# Reviewing a nanobody interface with a RelE/ParE family toxin

The site on this type II toxin-antitoxin system RelE/ParE family toxin from Curtobacterium posed a problem of mixed chemistry. Acidic and basic side chains surrounded a tryptophan and several leucines, so a binder had to cover nonpolar surface while accommodating both kinds of charge. All structures and binding effects here are computed predictions, and none was measured.

Target sequence: MEIDWPREFNDQLDRLEADTSPRGRRRLQLLTFMLKRLRDLEEAPVQDTAMIKRVRQSRKHLVWRVSHPYVPGVALRVICWFPPTQDRVVVALFSGDKASMGDVFYDTVGTRADRLIDHWLDETKER

Starting nanobody: QVQLQESGGGLVQPGGSLRLSCAASGTRSRRIELGWYRQAPGKERELVASIFITGDTDYAESVEGRFTISRDNVKNTLYLQMNSLKPEDTAMYYCRDIIRGSWGQGTQVTVSS

Here is the predicted structure of the unmutated complex.
């Protein structure tokens, strides 16, 4: 698959790049790992896997989360969407660290995902 | 969607040099990891060199010491300096956004007497 993202995702990348600490570099590596796992998908998921699971809090769109293998003190997730009109594209919407936010990370995921999907659609002029 | 366009390929004698360029156009997207791949006739594409957003580089063993990957973030351009070229370096060379999975169209490099 090919990965795209709304312009807001660049802001998260800028913050990760700016953090030159060992923790910041580890987070950048784990984000890259999760994005490469999305790139290597041949098709959109139809059911949960070990590292790619449905986000049940989102009701308007089928959104998914990507995880990484266990690392102490870090639990990054990438929230993504598979456009129904494009077979070979996945959209990385946003990332967050569940280890620092806990379950609060998911409290607004549906509203945030819907907004970012709309922004991506506007940028690609698919609406 | 990012569009990638390679240039700088051509015919060169063994021992010669070429500099490939890859211009990126389209959105103002961050590019986390960029690379050069090559494909000789009848072979699969292989990674030649990559550069990460931190500046870290990696090279295929067959080109290490001869090829240098670099990037200019202001011009949004990726480069491959190829020195001491050998006939076995003959291939179509492709620029890639490694994270997004996007490919350029390729530029031919031919090393022959």
């Amino acid at each position: 698959m090919e990965i795209d993202w709304p312009r807001e995702f660049n802001d998260q990348l800028d913050r990760l790049e700016a953090d030159t600490s060992p923790r910041g570099r580890r987070r950048l590596q784990l984000l890259t790992f999760m994005l490469k796992r999305l790139r290597d998908l041949e098709e959109a998921p139809v059911q949960d896997t070990a590292m790619i699971k449905r986000v049940r809090q989102s009701r308007k769109h089928l959104v998914w989360r990507v995880s990484h293998p266990y690392v102490p003190g870090v639990a990054l997730r990438v929230i993504c969407w598979f456009p129904p009109t494009q077979d070979r594209v996945v959209v990385a919407l946003f990332s967050g660290d569940k280890a620092s936010m806990g379950d609060v990370f998911y409290d607004t995921v549906g509203t945030r995902a819907d907004r970012l999907i709309d922004h991506w659609l506007d940028e690609t002029k698919e609406r | 969607q990012v569009q990638l366009q390679e240039s700088g390929g051509g015919l060169v004698q063994p021992g010669g040099s070429l500099r490939l360029s890859c211009a990126a156009s389209g959105t103002r997207s961050r590019r986390i990891e960029l690379g050069w791949y090559r494909q000789a006739p009848g072979k699969e594409r292989e990674l030649v060199a990559s550069i990460f957003i931190t500046g870290d580089t990696d090279y295929a063993e067959s080109v290490e010491g001869r090829f240098t990957i670099s990037r200019d973030n202001v011009k949004n351009t990726l480069y491959l300096q190829m020195n001491s070229l050998k006939p076995e370096d003959t291939a179509m060379y492709y620029c890639r956004d490694i994270i997004r999975g996007s490919w350029g169209q390729g530029t031919q490099v031919t090393v022959s007497s």

Numbering runs sequentially along each chain and follows no antibody scheme. Edits were always to the nanobody, and their contact partners belong to the target. The starting design served as the first lead.

## 1. Ser29 to Ala, Glu33 to Leu, Ile53 to Leu, Arg100 to Glu

In CDR1, Ser29 grazed target Trp5 and Asn10, and Glu33 formed a salt bridge with Lys36. CDR2's Ile53 lay against target Glu17, while CDR3's Arg100 engaged the Ile3 backbone, Asp4 and Trp5. Relative to the current lead, predicted binding deteriorated sharply. No reliable pose emerged. Losing two salt bridges and placing an acid near target Asp4 may have contributed.

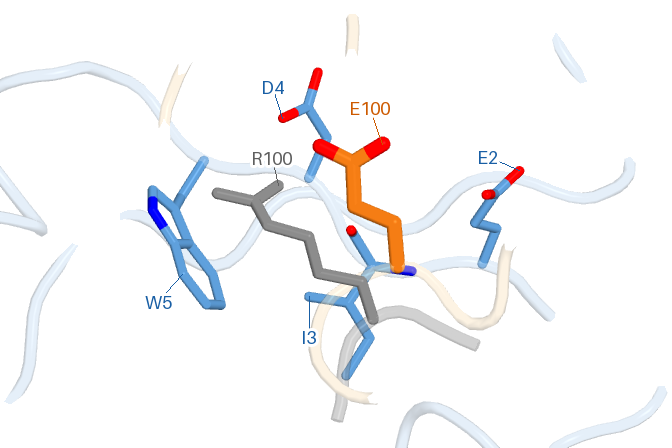
Arg100 to Glu, laid onto the earlier pose near target Glu2, Ile3, Asp4 and Trp5, with the old side chain gray, the new one orange and target residues blue. The close-ups each come from a single predicted structure, whose polar contacts are dashed; the text goes by what most predictions agree on, which may be fewer bonds.

## 2. Ser29 to His, Ile53 to Leu

Ser29 had only brushed the target, and Ile53 touched Glu17. Predicted binding by this variant surpassed that of the current lead, and both edits were kept. His29 hydrogen-bonded to target Asp4 and rested against Trp5, while Leu53 added contact with Leu28. A polar ring plausibly suited an acid beside an aromatic residue, though either edit could have helped.

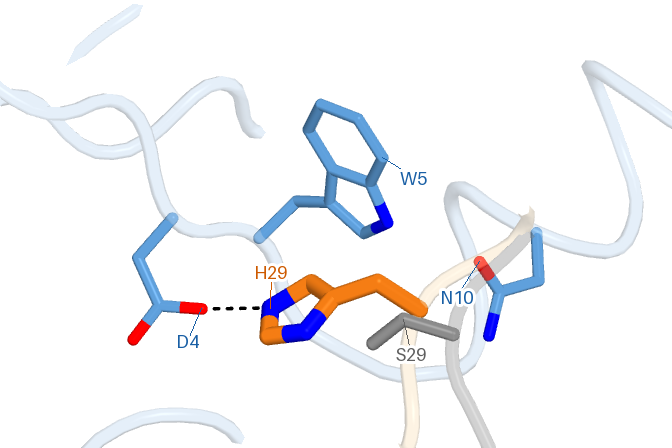
Ser29 to His, with target Asp4, Trp5 and Asn10.

## 3. Ile99 to Ala, Arg100 to His

CDR3's Ile99 touched target Trp5, Thr32, Leu35 and Lys36, while Arg100 now engaged Glu2, Ile3 and Trp5. For predicted binding, the pair was about neutral, and the lead stood. The nanobody took a different pose, with His100 hydrogen-bonded to target Glu2 and Ala99 skimming it, so the result said little about the original site.

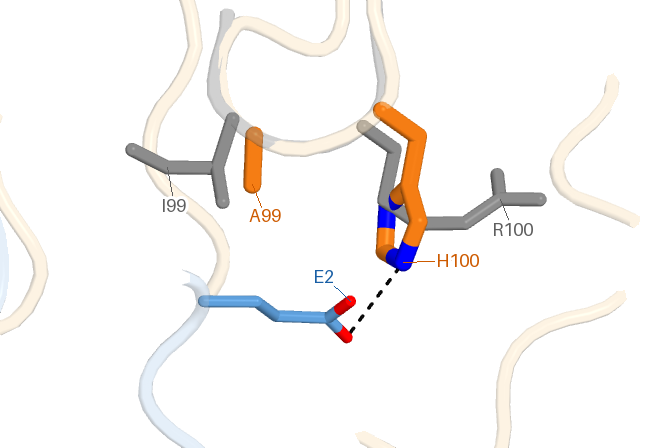
Ile99 to Ala and Arg100 to His near target Glu2, with the old binder laid onto the new pose.

## 4. His29 to Asn, Arg100 to Leu

His29 held target Asp4 and Trp5, and Arg100 paired with Glu2 and bonded to the Ile3 backbone. Against the current lead, predicted binding fell steeply. Asn29 made no lasting contact, and Leu100 kept only nonpolar contact with target Ile3 and Trp5. Either loss could have mattered.

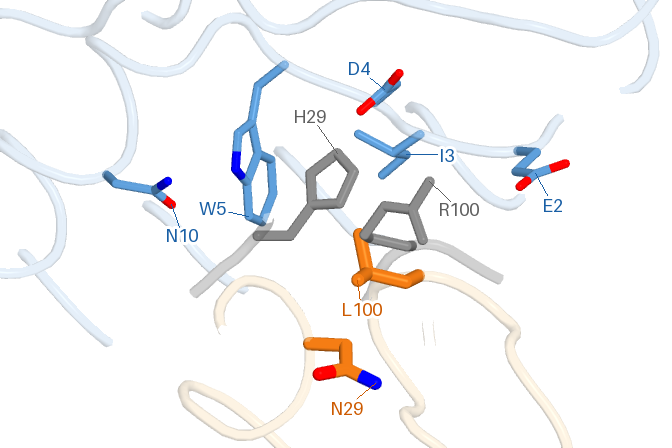
His29 to Asn and Arg100 to Leu, with target Glu2, Ile3, Asp4, Trp5 and Asn10.

## 5. Arg30 to Lys, Phe52 to Leu

CDR1's Arg30 formed salt bridges with helical target residues Asp14 and Glu17 and touched Asn10 and Leu13. CDR2's Phe52 leaned on target Leu28. The variant's predicted binding exceeded the lead's, and it became the current lead. Lys30 preserved both bridges and added packing against target Asp14, while Leu52 only skimmed Gln29 and Thr32. Nanobody Ile32 reached target Trp5 and nanobody Thr54 reached Leu28, suggesting that the smaller side chains let their neighbors settle closer.

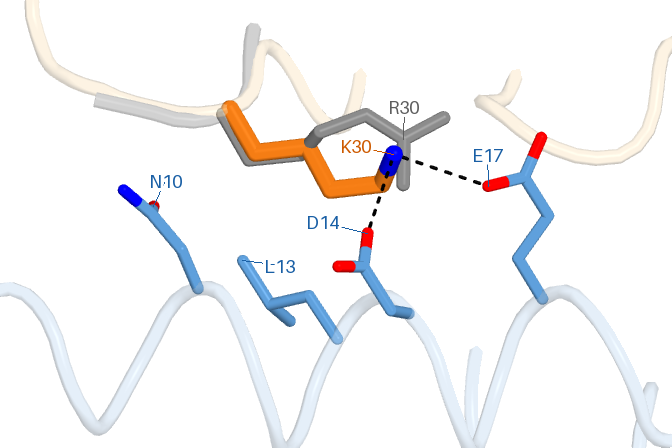
Arg30 to Lys, with target Asn10, Leu13, Asp14 and Glu17.

## 6. Arg31 to Leu, Arg100 to Leu

CDR1's Arg31 had no stable partner, while Arg100 engaged target Glu2, Ile3 and Trp5. These edits were roughly neutral for predicted binding and were not kept. Leu31 also stayed free, and Leu100 lay against target Ile3 and Trp5. Arg100's charge therefore looked dispensable, pointing to His29 to Asn as the likelier cost in variant 4.

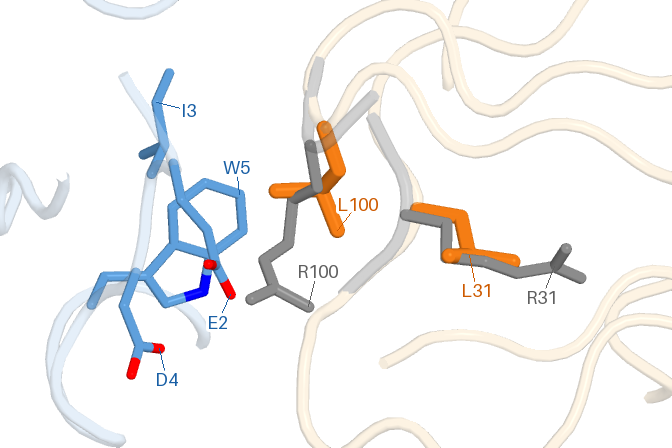
Arg31 to Leu and Arg100 to Leu, with target Glu2, Ile3, Asp4 and Trp5.

## 7. Leu53 to Ile, Ile98 to Asp

Leu53 touched target Glu17, and CDR3's Ile98 made a backbone hydrogen bond to Arg39. Compared with the current lead, predicted binding deteriorated. Both contacts survived, but the nanobody lost packing elsewhere against target Trp5, Asn10 and Leu28, suggesting a looser fit.

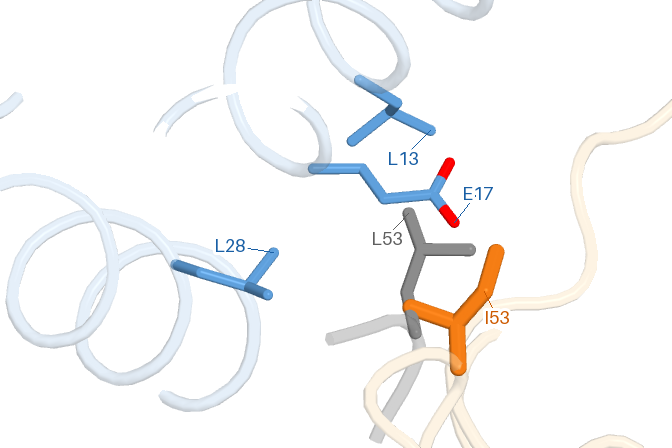
Leu53 to Ile, with target Leu13, Glu17 and Leu28.

## 8. His29 to Pro, Ile32 to Val, Ile98 to Asp, Ile99 to Val

His29, Ile32 and Ile99 all touched target Trp5, with Ile32 also reaching Leu13, and Ile98 bonded to Arg39. Predicted binding by this variant trailed the lead's by far. The pose shifted, Pro29 and Val32 disengaged, and Val99 retained only target Leu35, although Asp98 kept the backbone bond. Uncovering the tryptophan from several sides was probably costly.

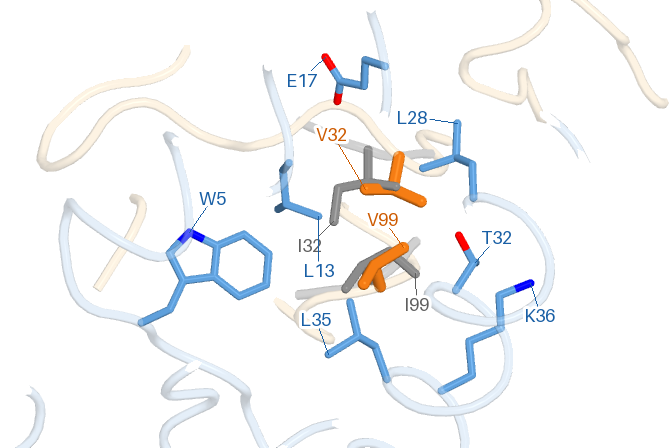
Ile32 to Val and Ile99 to Val, with target residues including Trp5, Leu13 and Leu35.

## 9. Arg28 to Gln, Lys30 to Ser, Ile32 to Lys, Ile98 to Glu

CDR1's Arg28 formed salt bridges with target Asp4 and Glu123, as Lys30 did with Asp14 and Glu17. Ile32 covered target Trp5 and Leu13, and Ile98 bonded to Arg39. For predicted binding, the combination was strongly detrimental. All three new CDR1 residues lost steady contact, as did His29. Glu98 gained a salt bridge to target Arg39, apparently too little to compensate.

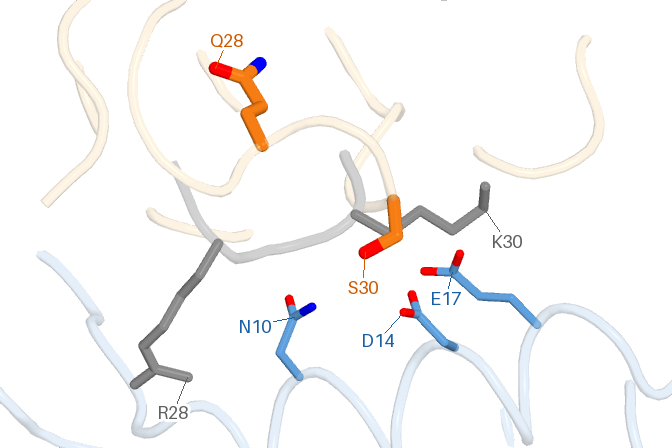
Arg28 to Gln and Lys30 to Ser near target Asn10, Asp14 and Glu17, with the old binder laid onto the new pose.

## 10. Glu33 to Leu, Ile98 to Thr

Glu33 paired with target Lys36, and Ile98 bonded to Arg39 on the same helix. Relative to the current lead, predicted binding dropped sharply. In a shifted pose, Leu33 met target Trp5 and Thr98 met Glu2. The lost salt bridge may have helped hold the nanobody in register.

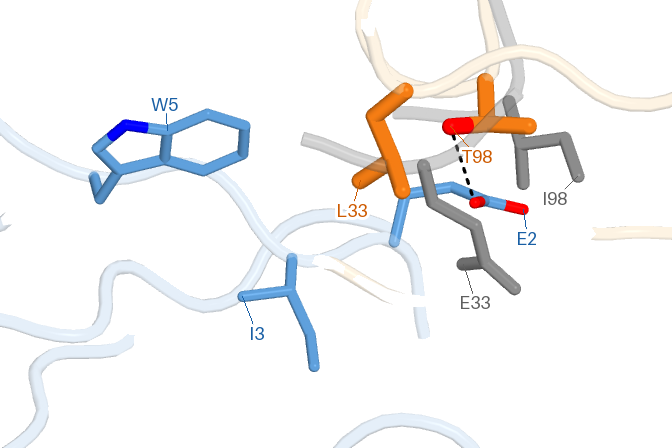
Glu33 to Leu and Ile98 to Thr near target Glu2, Ile3 and Trp5, with the old binder laid onto the new pose.

## 11. Arg28 to Asp, Lys30 to Arg, Thr54 to Lys, Arg100 to Thr

Arg28, Lys30 and Arg100 all paired with target acids, while Thr54 touched Leu28. The variant's predicted binding lagged far behind the lead's. Asp28 switched to target Arg7, Arg30 kept its contacts, Lys54 only grazed Glu17, and Thr100 still touched Ile3 and Trp5. Nanobody Ile32 and Ile99 both left target Trp5, which, along with the charge reversal at 28, may explain the decline.

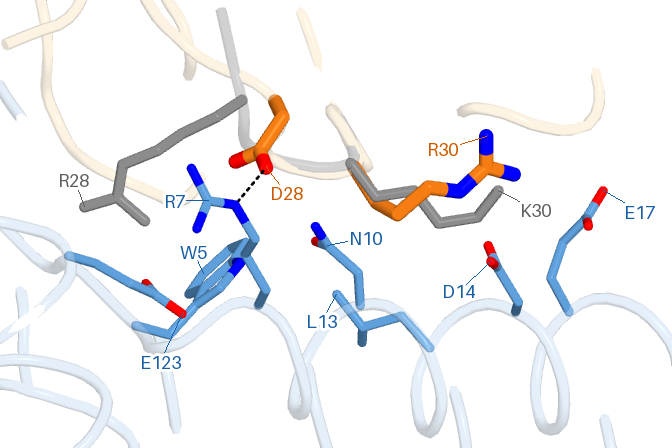
Arg28 to Asp and Lys30 to Arg, with target residues including Arg7, Asn10, Asp14, Glu17 and Glu123.

## 12. Ile99 to Trp, Arg100 to Asn

Ile99 sat between target Trp5 and the helix bearing Leu35, and Arg100 engaged Glu2, Ile3 and Trp5. The pair was highly detrimental to predicted binding. No dependable pose was found, perhaps because an indole was too bulky for that space.

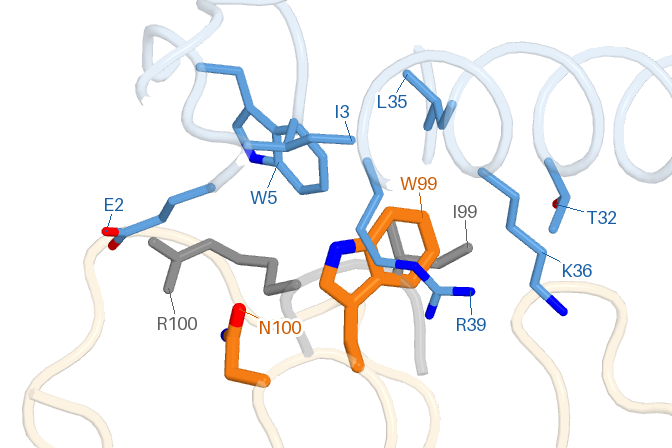
Ile99 to Trp and Arg100 to Asn, with target residues including Trp5, Thr32, Leu35 and Lys36.

## 13. Thr54 to Asn, Ile98 to Asn, Ile99 to Val, Arg100 to Leu

Thr54 touched target Leu28, Ile98 bonded to Arg39, Ile99 spanned Trp5 and Leu35, and Arg100 paired with Glu2. Against the current lead, predicted binding improved, and all four edits were carried forward. Asn54 and Asn98 preserved the old contacts. Val99 kept target Trp5 and Leu35 and added a backbone bond to Arg39, while Leu100 lay on Trp5. Nanobody Ile32 and Glu33 also reached target Thr32, suggesting a closer fit for which no single edit could be credited.

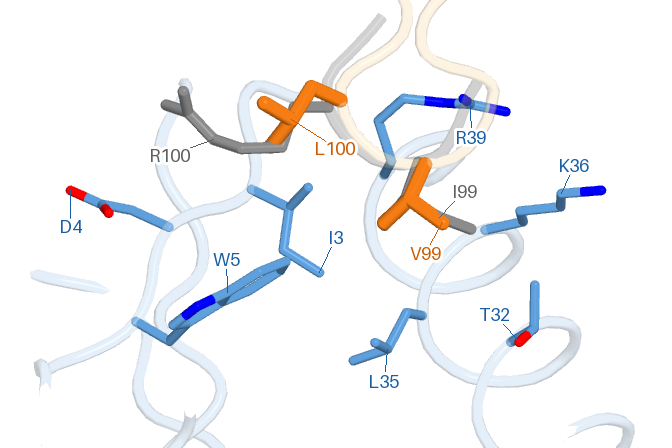
Ile99 to Val and Arg100 to Leu, with target residues including Trp5, Leu35 and Arg39.

## 14. Arg28 to Tyr, His29 to Val

Arg28 paired with target Asp4 and Glu123, and His29 engaged Asp4 and Trp5. Predicted binding by this variant fell far short of the lead's. The pose was unresolved, possibly because both partners of target Asp4 were gone.

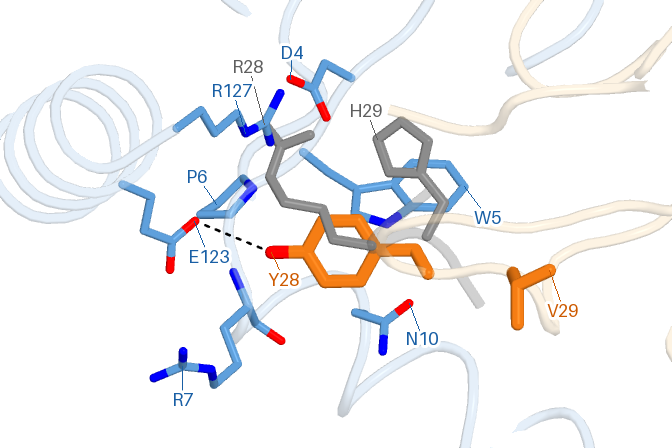
Arg28 to Tyr and His29 to Val, with target residues including Asp4, Trp5, Asn10 and Glu123.

## 15. Arg28 to Tyr, Leu53 to Val, Asp56 to Arg, Arg96 to Trp

Arg28 held its two acids, and Leu53 touched target Leu13, Glu17 and Leu28. CDR2's Asp56 paired with target Arg25, while CDR3's Arg96 sat near the like-charged Arg39. For predicted binding, this set was severely detrimental. No credible pose remained. Any relief of repulsion at 96 was presumably outweighed by lost salt bridges or added bulk.

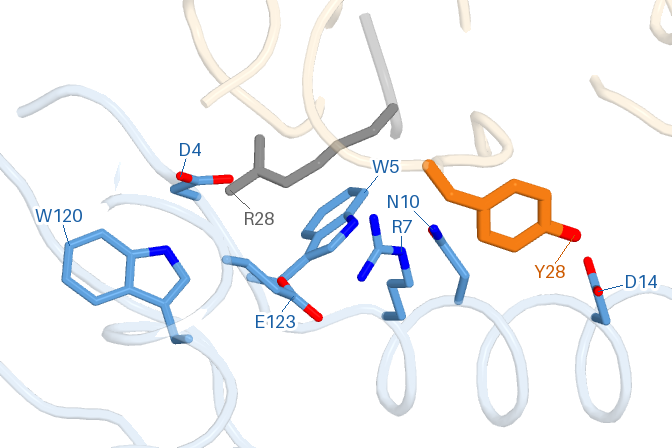
Arg28 to Tyr, with target residues including Asp4, Asn10 and Glu123.

## 16. Arg28 to Lys, Asp56 to Glu

Arg28 formed salt bridges with target Asp4 and Glu123, and Asp56 with Arg25. Predicted binding stayed about level with the current lead, which was retained. Lys28 kept only a backbone bond to target Asn10, while Glu56 touched Arg25 and hydrogen-bonded to Gln29. With both charges conserved, the specific bridges appeared replaceable.

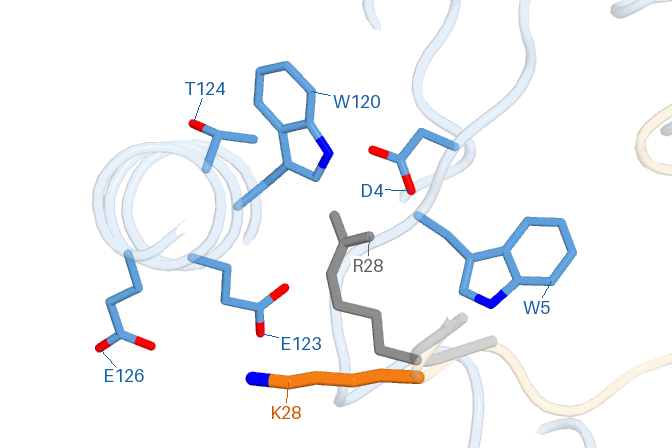
Arg28 to Lys, with target residues including Asp4, Trp5 and Glu123.

## 17. Glu33 to Gly, Asn54 to Leu

Glu33 touched target Thr32 and paired with Lys36, and Asn54 rested against Leu28. The variant's predicted binding trailed far behind the lead's. No trustworthy pose emerged, consistent with an anchoring role for Glu33, though Leu54 could have contributed.

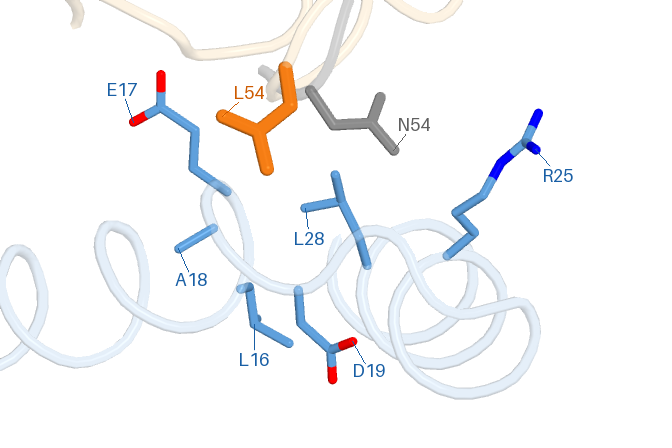
Asn54 to Leu, laid onto the earlier pose near target residues including Glu17, Arg25 and Leu28.

## What the predictions favored

Variant 13 was the best design overall, combining its edits with those of variants 2 and 5. Its interface was confidently modelled, and its predicted binding far surpassed that of the start.

Final nanobody: QVQLQESGGGLVQPGGSLRLSCAASGTRHKRIELGWYRQAPGKERELVASILLNGDTDYAESVEGRFTISRDNVKNTLYLQMNSLKPEDTAMYYCRDNVLGSWGQGTQVTVSS

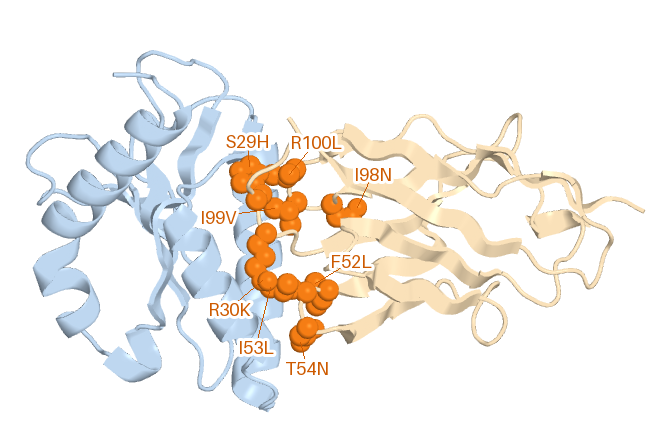
The final complex, with the target pale blue, the binder pale orange and side chains that differ from the start as orange spheres.

Because edits always came in groups, preferences at single positions remain inferences. The predictions favored surrounding target Trp5 with nanobody His29, which also bonded to target Asp4, and with moderate aliphatic side chains at 32, 99 and 100. Nanobody Leu53 suited the patch formed by target Leu13 and Leu28.

Around that core, they favored matched charges: a base at nanobody 28 near target Asp4 and Glu123, Lys30 facing Asp14 and Glu17, Glu33 facing Lys36, and an acid at 56 near Arg25. Target Asn10 and Arg39 were held through backbone hydrogen bonds, and nanobody position 100 needed no charge.

The changes to avoid, on these predictions, were replacing nanobody His29 or Glu33, removing the positive charge at 28, putting an acid at 98 or a bulky ring at 99, and leaving target Trp5 uncovered.